# Designing a minibinder against Dps

Our target is the DNA starvation/stationary phase protection protein Dps from Chloroflexota.

Target sequence: MAKKNTVLHEEQQAKLIELLNRRLADVIDLQLQSRQAYWNVEGPHFMALRELFDKVAQGVEEYANLIAGRIVQLGGKAEGTVQTVAMRSSLDRYWLSTAEGNGHIDALSTTLTDFGRHAHYASAQASELNDADSAAILTEIGRGIDKWLWLVSTNQQSGS

Starting binder: RRRRFDDDLDDLDDEDDEEVQKEFSFFYKKILKKFQEKFNEILEKMKKKKGDDDDDEEDEELEKEIDFTFDEMQEELLKIAKRLLRRRRRRR

Folding the sequences together gives this model.
Amino acid sequence: MAKKNTVLHEEQQAKLIELLNRRLADVIDLQLQSRQAYWNVEGPHFMALRELFDKVAQGVEEYANLIAGRIVQLGGKAEGTVQTVAMRSSLDRYWLSTAEGNGHIDALSTTLTDFGRHAHYASAQASELNDADSAAILTEIGRGIDKWLWLVSTNQQSGS
Amino acid sequence: RRRRFDDDLDDLDDEDDEEVQKEFSFFYKKILKKFQEKFNEILEKMKKKKGDDDDDEEDEELEKEIDFTFDEMQEELLKIAKRLLRRRRRRR
């Protein structure tokens, strides 16, 4: 009995650490894509868009800290170097050649949608693994992403 | 990832996971669109109030409506994700 419970706990904890490390890679990639949009945005509203993209990048950096902190609390190692992120991230590639004005808005909107989906799904996975603390962190992150996606998508409408 | 393993590992679990994730992606985008419409309605109410600077209490109520709407959205997303996860078989 005790050995079976210990094995299930260790297996669940390992799954949680893997789940969080995948989302850590995603969110670091999102931070870099947000900075790329920040550096390259053009058009008549570019100053307001730079301000928005800067806030996204800053908030996403804090989300990376929340995920990494939870990984360490679970006894894992947070893995966030560029080589690991490139191998692990599930986000789509940011194409500069198609991004001008509203193209950067569309690119970041796509990436925010992708990551938001992953964050909400990961929250449910953590909940099913009986980790309410990880689920709460991931829900907080998903909520923040959905809010930025709403703000970003408002600028898509004005550019159409 | 297990698609690259050479034993008799069953990569069919990846196909089931992909289908569940595609299904959740569909619902997530649908729910995003639904709630973006709600947020835009709230924005229209706030625009009408901007012509009347005396209504600080209504601005606070509209901000609460936005927060409540995000809470509803989060609850709906979590319910759907959990339902899809629970439909996935343990033997996967």

Every structure and outcome here comes from computation, with nothing measured at the bench.

## 1. F24D/S25D/L32H/F70K

We begin with F24D/S25D/L32H/F70K, a far poorer predicted binder than the starting design. Before the change, the binder's first helix rests F24 on the target's R117, H120 and Y121, S25 on R117, and L32 on L149. From its second helix, F70 lies against the target's R143, D146 and K147. Afterwards, the model cannot place the binder reliably.

Trading three hydrophobic side chains for polar or charged ones probably strips away packing, though we cannot single out one substitution. The starting design remains the template, our best design so far and the basis of the next variant.

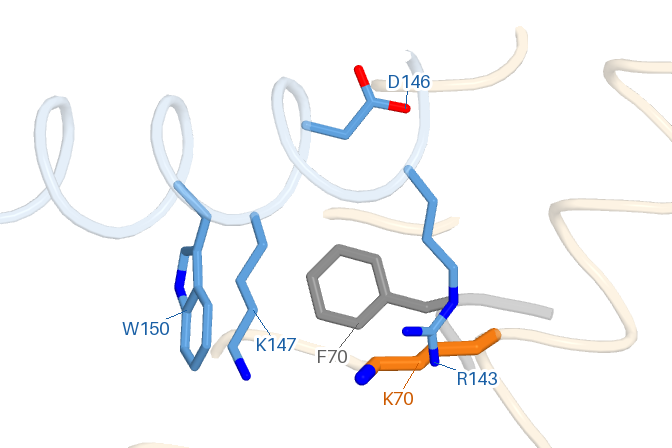
F70K, overlaid on the earlier pose, with the old side chain in gray, the new one in orange and target R143, D146, K147 and W150 in blue. Only one of the repeated predictions is pictured each time, with dashes for its possible hydrogen bonds; only those that persist from model to model count as bonds in the text.

## 2. F39A

F39A, in the first helix, is predicted to improve binding. Alanine touches the target's W150 just as phenylalanine did, but other contacts rearrange. Binder I66 now reaches W150, Y28 packs against target D146, and D13 forms a salt bridge with target R22. Meanwhile, binder K29 leaves T113, and Q74 loses its hydrogen bonds to H120 and D146.

Perhaps the smaller side chain lets the helices settle more comfortably around the tryptophan. This variant becomes the template.

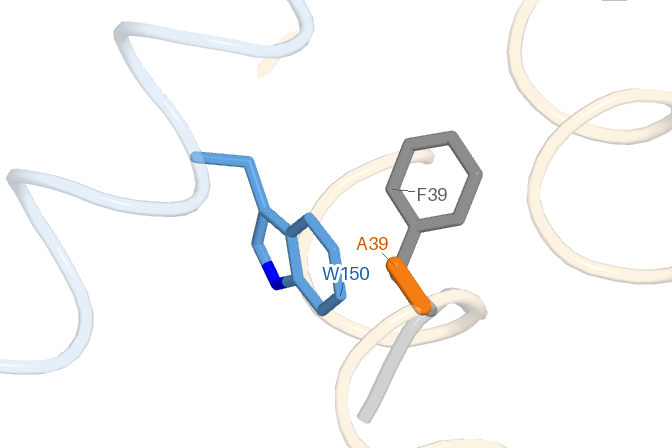
F39A beside the target's W150.

## 3. Q21R

With Q21R, predicted binding stays about the same. Arginine keeps the glutamine's packing on target Y121 but brings a positive charge close to target R23. Elsewhere, binder R89 gains a salt bridge to E128, while binder L12 loses a backbone hydrogen bond to Q125. These effects may cancel, and we keep the template.

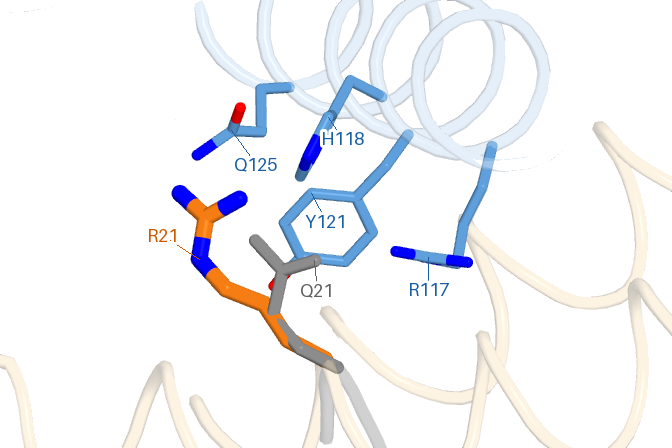
Q21R with target R117, H118, Y121 and Q125.

## 4. Q21R/E37A/Q74A/K82V

Now take Q21R/E37A/Q74A/K82V, which is expected to enhance affinity. R21 behaves as it did alone, the R89 salt bridge reappears, and the L12 and D13 interactions are lost. Position 37 has no lasting target contact in either form. In the second helix, A74 keeps the glutamine's contact with target R143 but not T139, and V82 stays on target A124 without the lysine's hydrogen bond to S127.

Since Q21R alone made little difference, the gain presumably involves the other substitutions, but the contacts do not explain it. All four go forward as the new template.

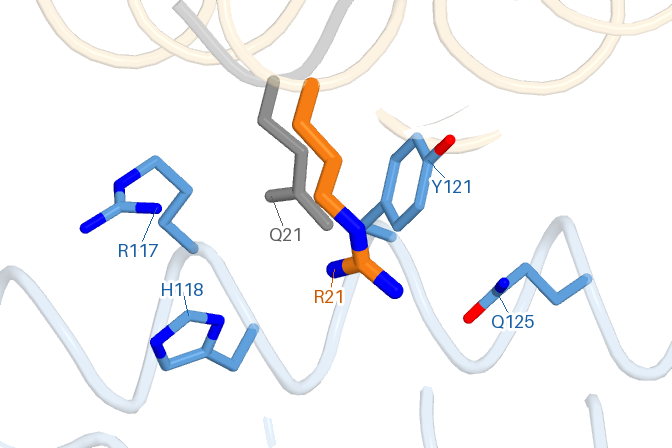
Q21R in the combined variant, with target R117, H118, Y121 and Q125.

## 5. L85I

L85I leaves the expected affinity essentially unchanged. In the second helix, leucine covers the target's Y121, A124, Q125 and E128, and isoleucine keeps all but E128. Either branched hydrocarbon seems to suit this patch, so the template stands.

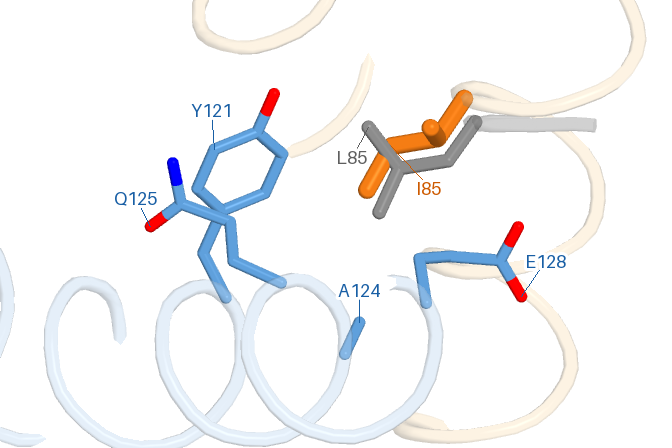
L85I against target Y121, A124, Q125 and E128.

## 6. L9P

Next comes L9P, with no appreciable effect on predicted binding. Neither residue has a persistent contact with the target. Proline usually disrupts helices, but this early in the first helix it may disturb little that matters to the interface. We keep leucine.

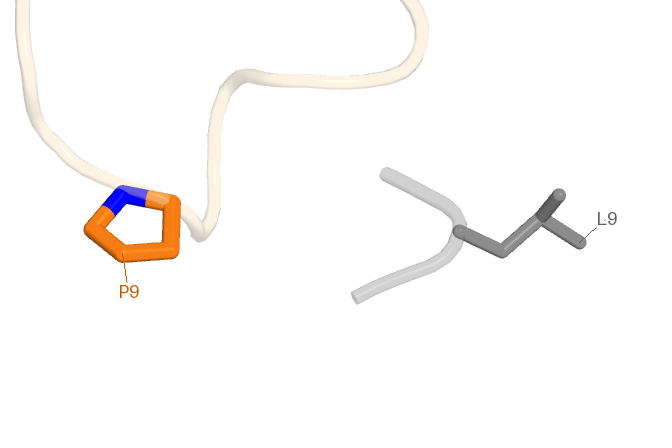
L9P, with the old binder overlaid on the new pose and no target residue near enough to draw.

## 7. V20M/Y28Q/A74Y/L77Q

V20M/Y28Q/A74Y/L77Q is predicted to destabilize the complex severely. In the template, binder Y28 lies across the target's T113, G116, R117, H120 and D146, and hydrogen-bonds to D146. Binder V20 touches Y121, and L77 touches H120.

The variant adopts a different pose, in which none of these three positions holds a stable contact, although Y74 still meets target R143. Losing such a well-connected tyrosine is a plausible cause, but it is one change among four. The template stays.

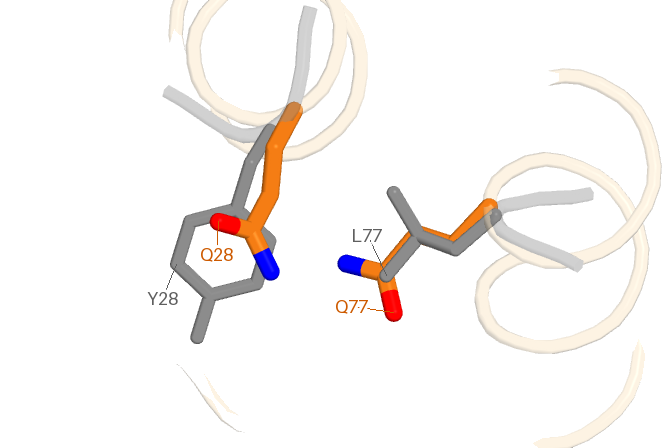
Y28Q and L77Q, with the old binder overlaid on the new pose and no target residue within drawing range.

## 8. D17N/F24W/A39Y/D71Y

For D17N/F24W/A39Y/D71Y, we get a much poorer predicted binder. Binder W24 keeps the phenylalanine's partners and adds a hydrogen bond to the backbone of target R117, and Y39 still touches W150. Y71 packs on target R143 but cannot form the aspartate's salt bridge, while N17 loses a faint contact with Y121 and Q125.

The pose shifts: binder A81 gains Y121, but R21 leaves it, R86 stops packing on E128, and N40 loses its hydrogen bond to W150. Added bulk, the missing salt bridge or both could be responsible. We discard the variant.

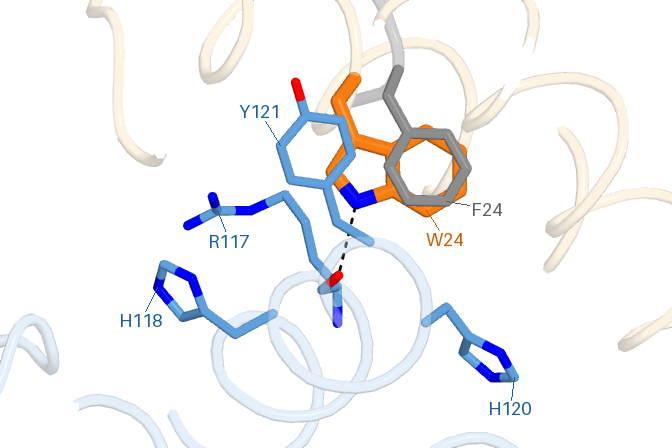
F24W with target R117, H118, H120 and Y121.

## 9. V82R

V82R is about as good a predicted binder as the template. Both side chains pack on target A124, and the only gain is a distant contact between binder L9 and target K15. Arginine's hydrocarbon stem can apparently stand in for valine, with no salt bridge to show for its charge. Valine stays.

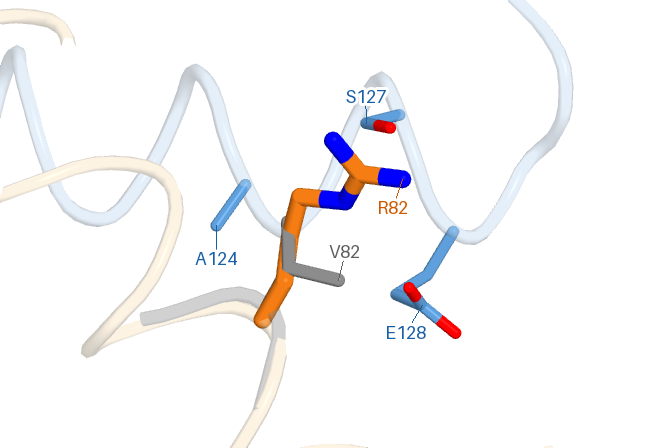
V82R near target A124, S127 and E128.

## 10. Q36F

Substituting Q36F hardly moves predicted binding. Glutamine in this part of the first helix packs on target W150. Phenylalanine also reaches L149, and binder L32 picks up target D146. A ring looks well suited to this hydrophobic patch, yet the extra contacts bring no clear benefit, and we leave it behind.

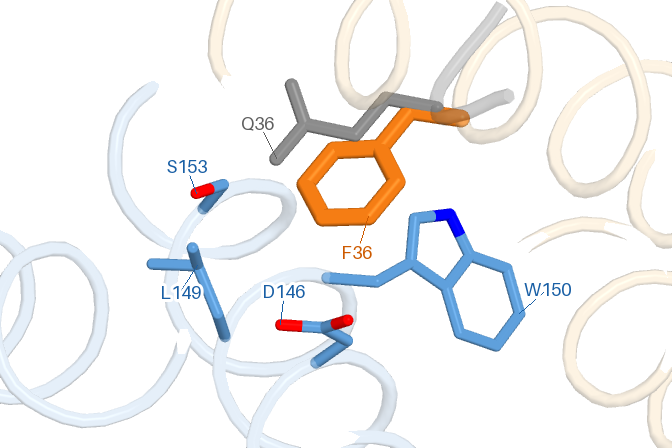
Q36F with target D146, L149, W150 and S153.

## 11. D10E

D10E is predicted to be roughly neutral for binding. It lengthens an acidic side chain early in the first helix, where neither version engages the target consistently. The template is unchanged.

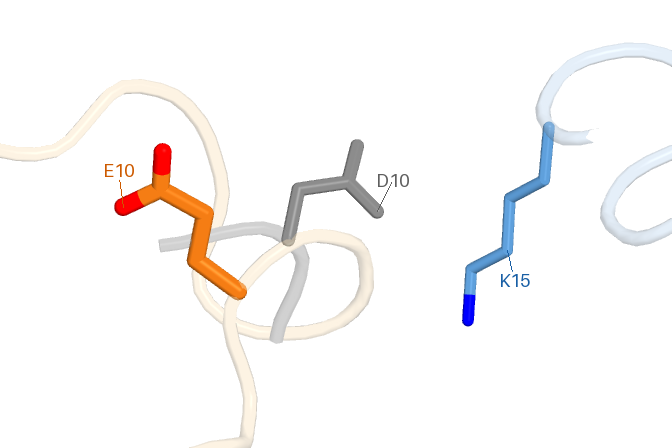
D10E and the target's K15.

## 12. Y28N/A39F/E63D/F70Y

Y28N/A39F/E63D/F70Y is expected to reduce affinity sharply. In the template, binder Y28 bonds to target D146, A39 touches W150, E63 grazes K147, and F70 spans D146, K147 and W150. The variant has no dependable pose.

Asparagine cannot match a tyrosine's reach or flat surface, and F39 restores bulk whose removal helped earlier. Either could contribute, as could the other substitutions. We keep the template.

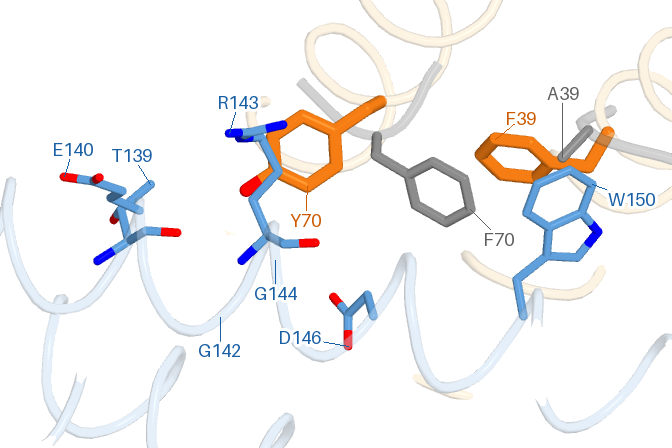
F70Y and A39F, overlaid on the earlier pose, with target residues including R143, D146 and W150.

## 13. Q36G

With Q36G, the predicted complex is about as stable as before. Glycine only brushes the target's W150, where glutamine packed, and binder L32 again gains D146. Since glycine, glutamine and phenylalanine all fare alike, this side chain probably contributes little. We retain glutamine.

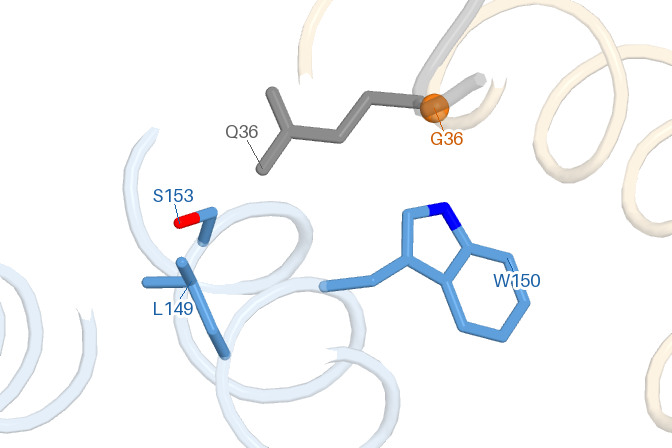
Q36G beside target L149, W150 and S153.

## 14. D6N/S25N/Y28R/N40M

D6N/S25N/Y28R/N40M is predicted to diminish binding greatly. The binder takes up another pose, with R28 holding none of the tyrosine's contacts. Position 25 loses its light touch on target R117, and position 40 swaps a hydrogen bond to W150 for packing on T154. Position 6 has no steady partner either way.

Arginine might in principle pair with target D146, but here it does not. Position 28 is again a suspect, and the template stays.

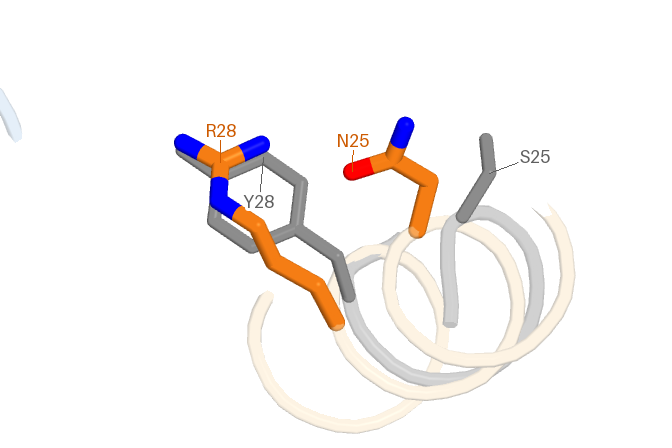
Y28R and S25N, with the old binder overlaid on the new pose and no target residue close enough to show.

## 15. Y28Q

Y28Q on its own is predicted to impair binding drastically. The template's tyrosine packs along the target's T113, G116, R117 and H120 and hydrogen-bonds to D146. With glutamine, the model finds no convincing placement for the binder.

This isolates a position shared by variants 7, 12 and 14. Glutamine, asparagine and arginine can all donate hydrogen bonds, so we infer that the ring's shape and packing matter, along with how it positions the hydroxyl. We keep tyrosine.

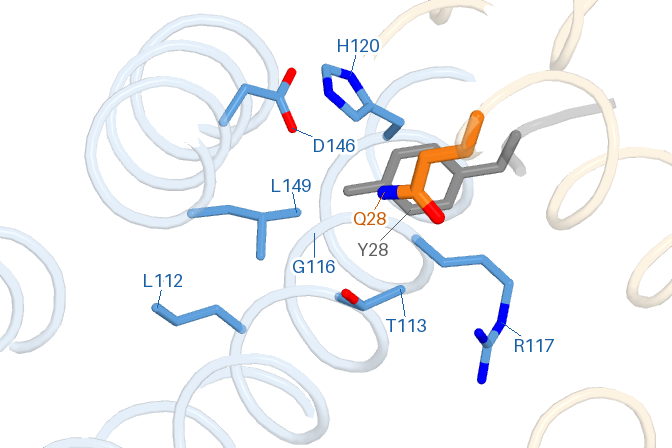
Y28Q with target residues including T113, G116, R117, H120 and D146.

## 16. L78M

L78M yields much the same expected affinity. Leucine in the second helix packs on target S123 and A124, and methionine extends that contact to S127. Either hydrophobic side chain seems adequate against these small residues, and the template stands.

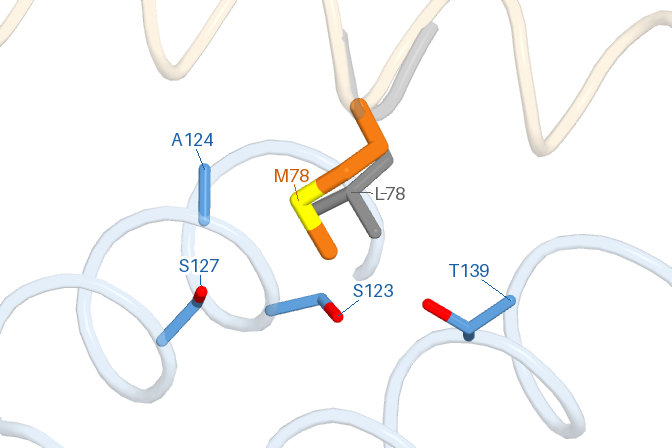
L78M with target S123, A124, S127 and T139.

## 17. D13Q

D13Q makes no real difference to predicted binding. Binder D13 has had no lasting target contact since variant 4, and glutamine makes none either, so removing the charge probably costs little. We keep aspartate.

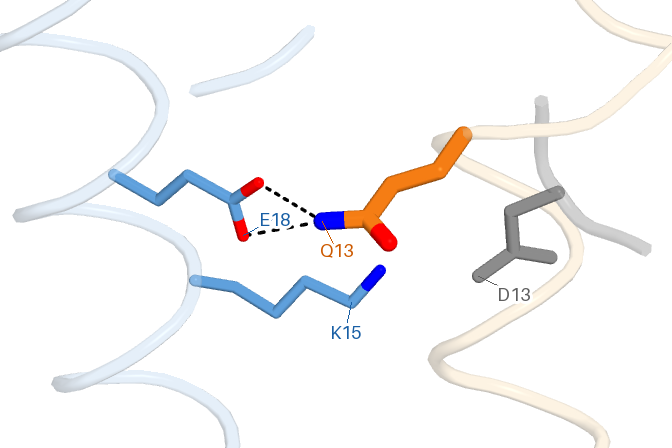
D13Q near target K15 and E18.

## What this target wants

Our best design is variant 4, which carries Q21R/E37A/F39A/Q74A/K82V. It is a better predicted binder than the starting design, with a confidently modelled interface.

Final binder: RRRRFDDDLDDLDDEDDEEVRKEFSFFYKKILKKFQAKANEILEKMKKKKGDDDDDEEDEELEKEIDFTFDEMAEELLKIAVRLLRRRRRRR

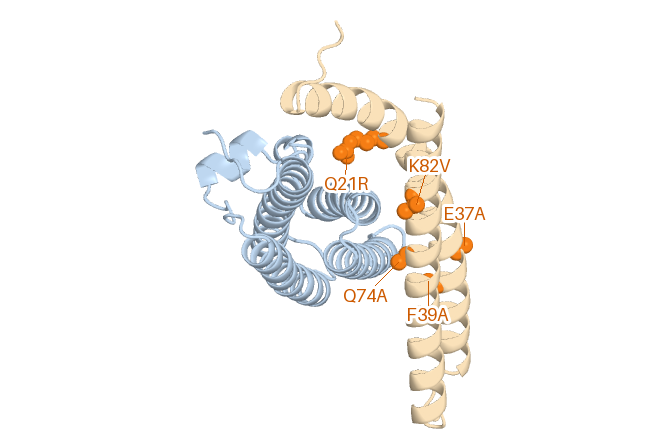
The final complex, with the target in pale blue, the binder in pale orange and the side chains changed from the start as orange spheres.

Above all, the predictions favor tyrosine at binder position 28, lying across the target helix from T113 to H120 and bonding to D146. They also favor a small residue at 39, where alanine joins binder L43, I66 and F70 around target W150.

The modelled interface further rests on aromatic F24 and F70, aliphatic L32 and L77, and salt bridges from binder D67, D71, R86 and R89 to target K147, R143 and E128. None of these was substituted alone, so their individual importance is uncertain, and A74 likewise earned its place only in a group.

There is more freedom at 78 and 85, where similar hydrophobic side chains are interchangeable, and at 21, 36 and 82. The single substitutions at 9, 10 and 13 hardly register.

The predictions argue against replacing Y28 with a polar, nonaromatic residue, restoring bulk at 39, or making several hydrophobic contact residues polar at once. And an added contact, as Q36F and L78M show, does not by itself make a better predicted binder.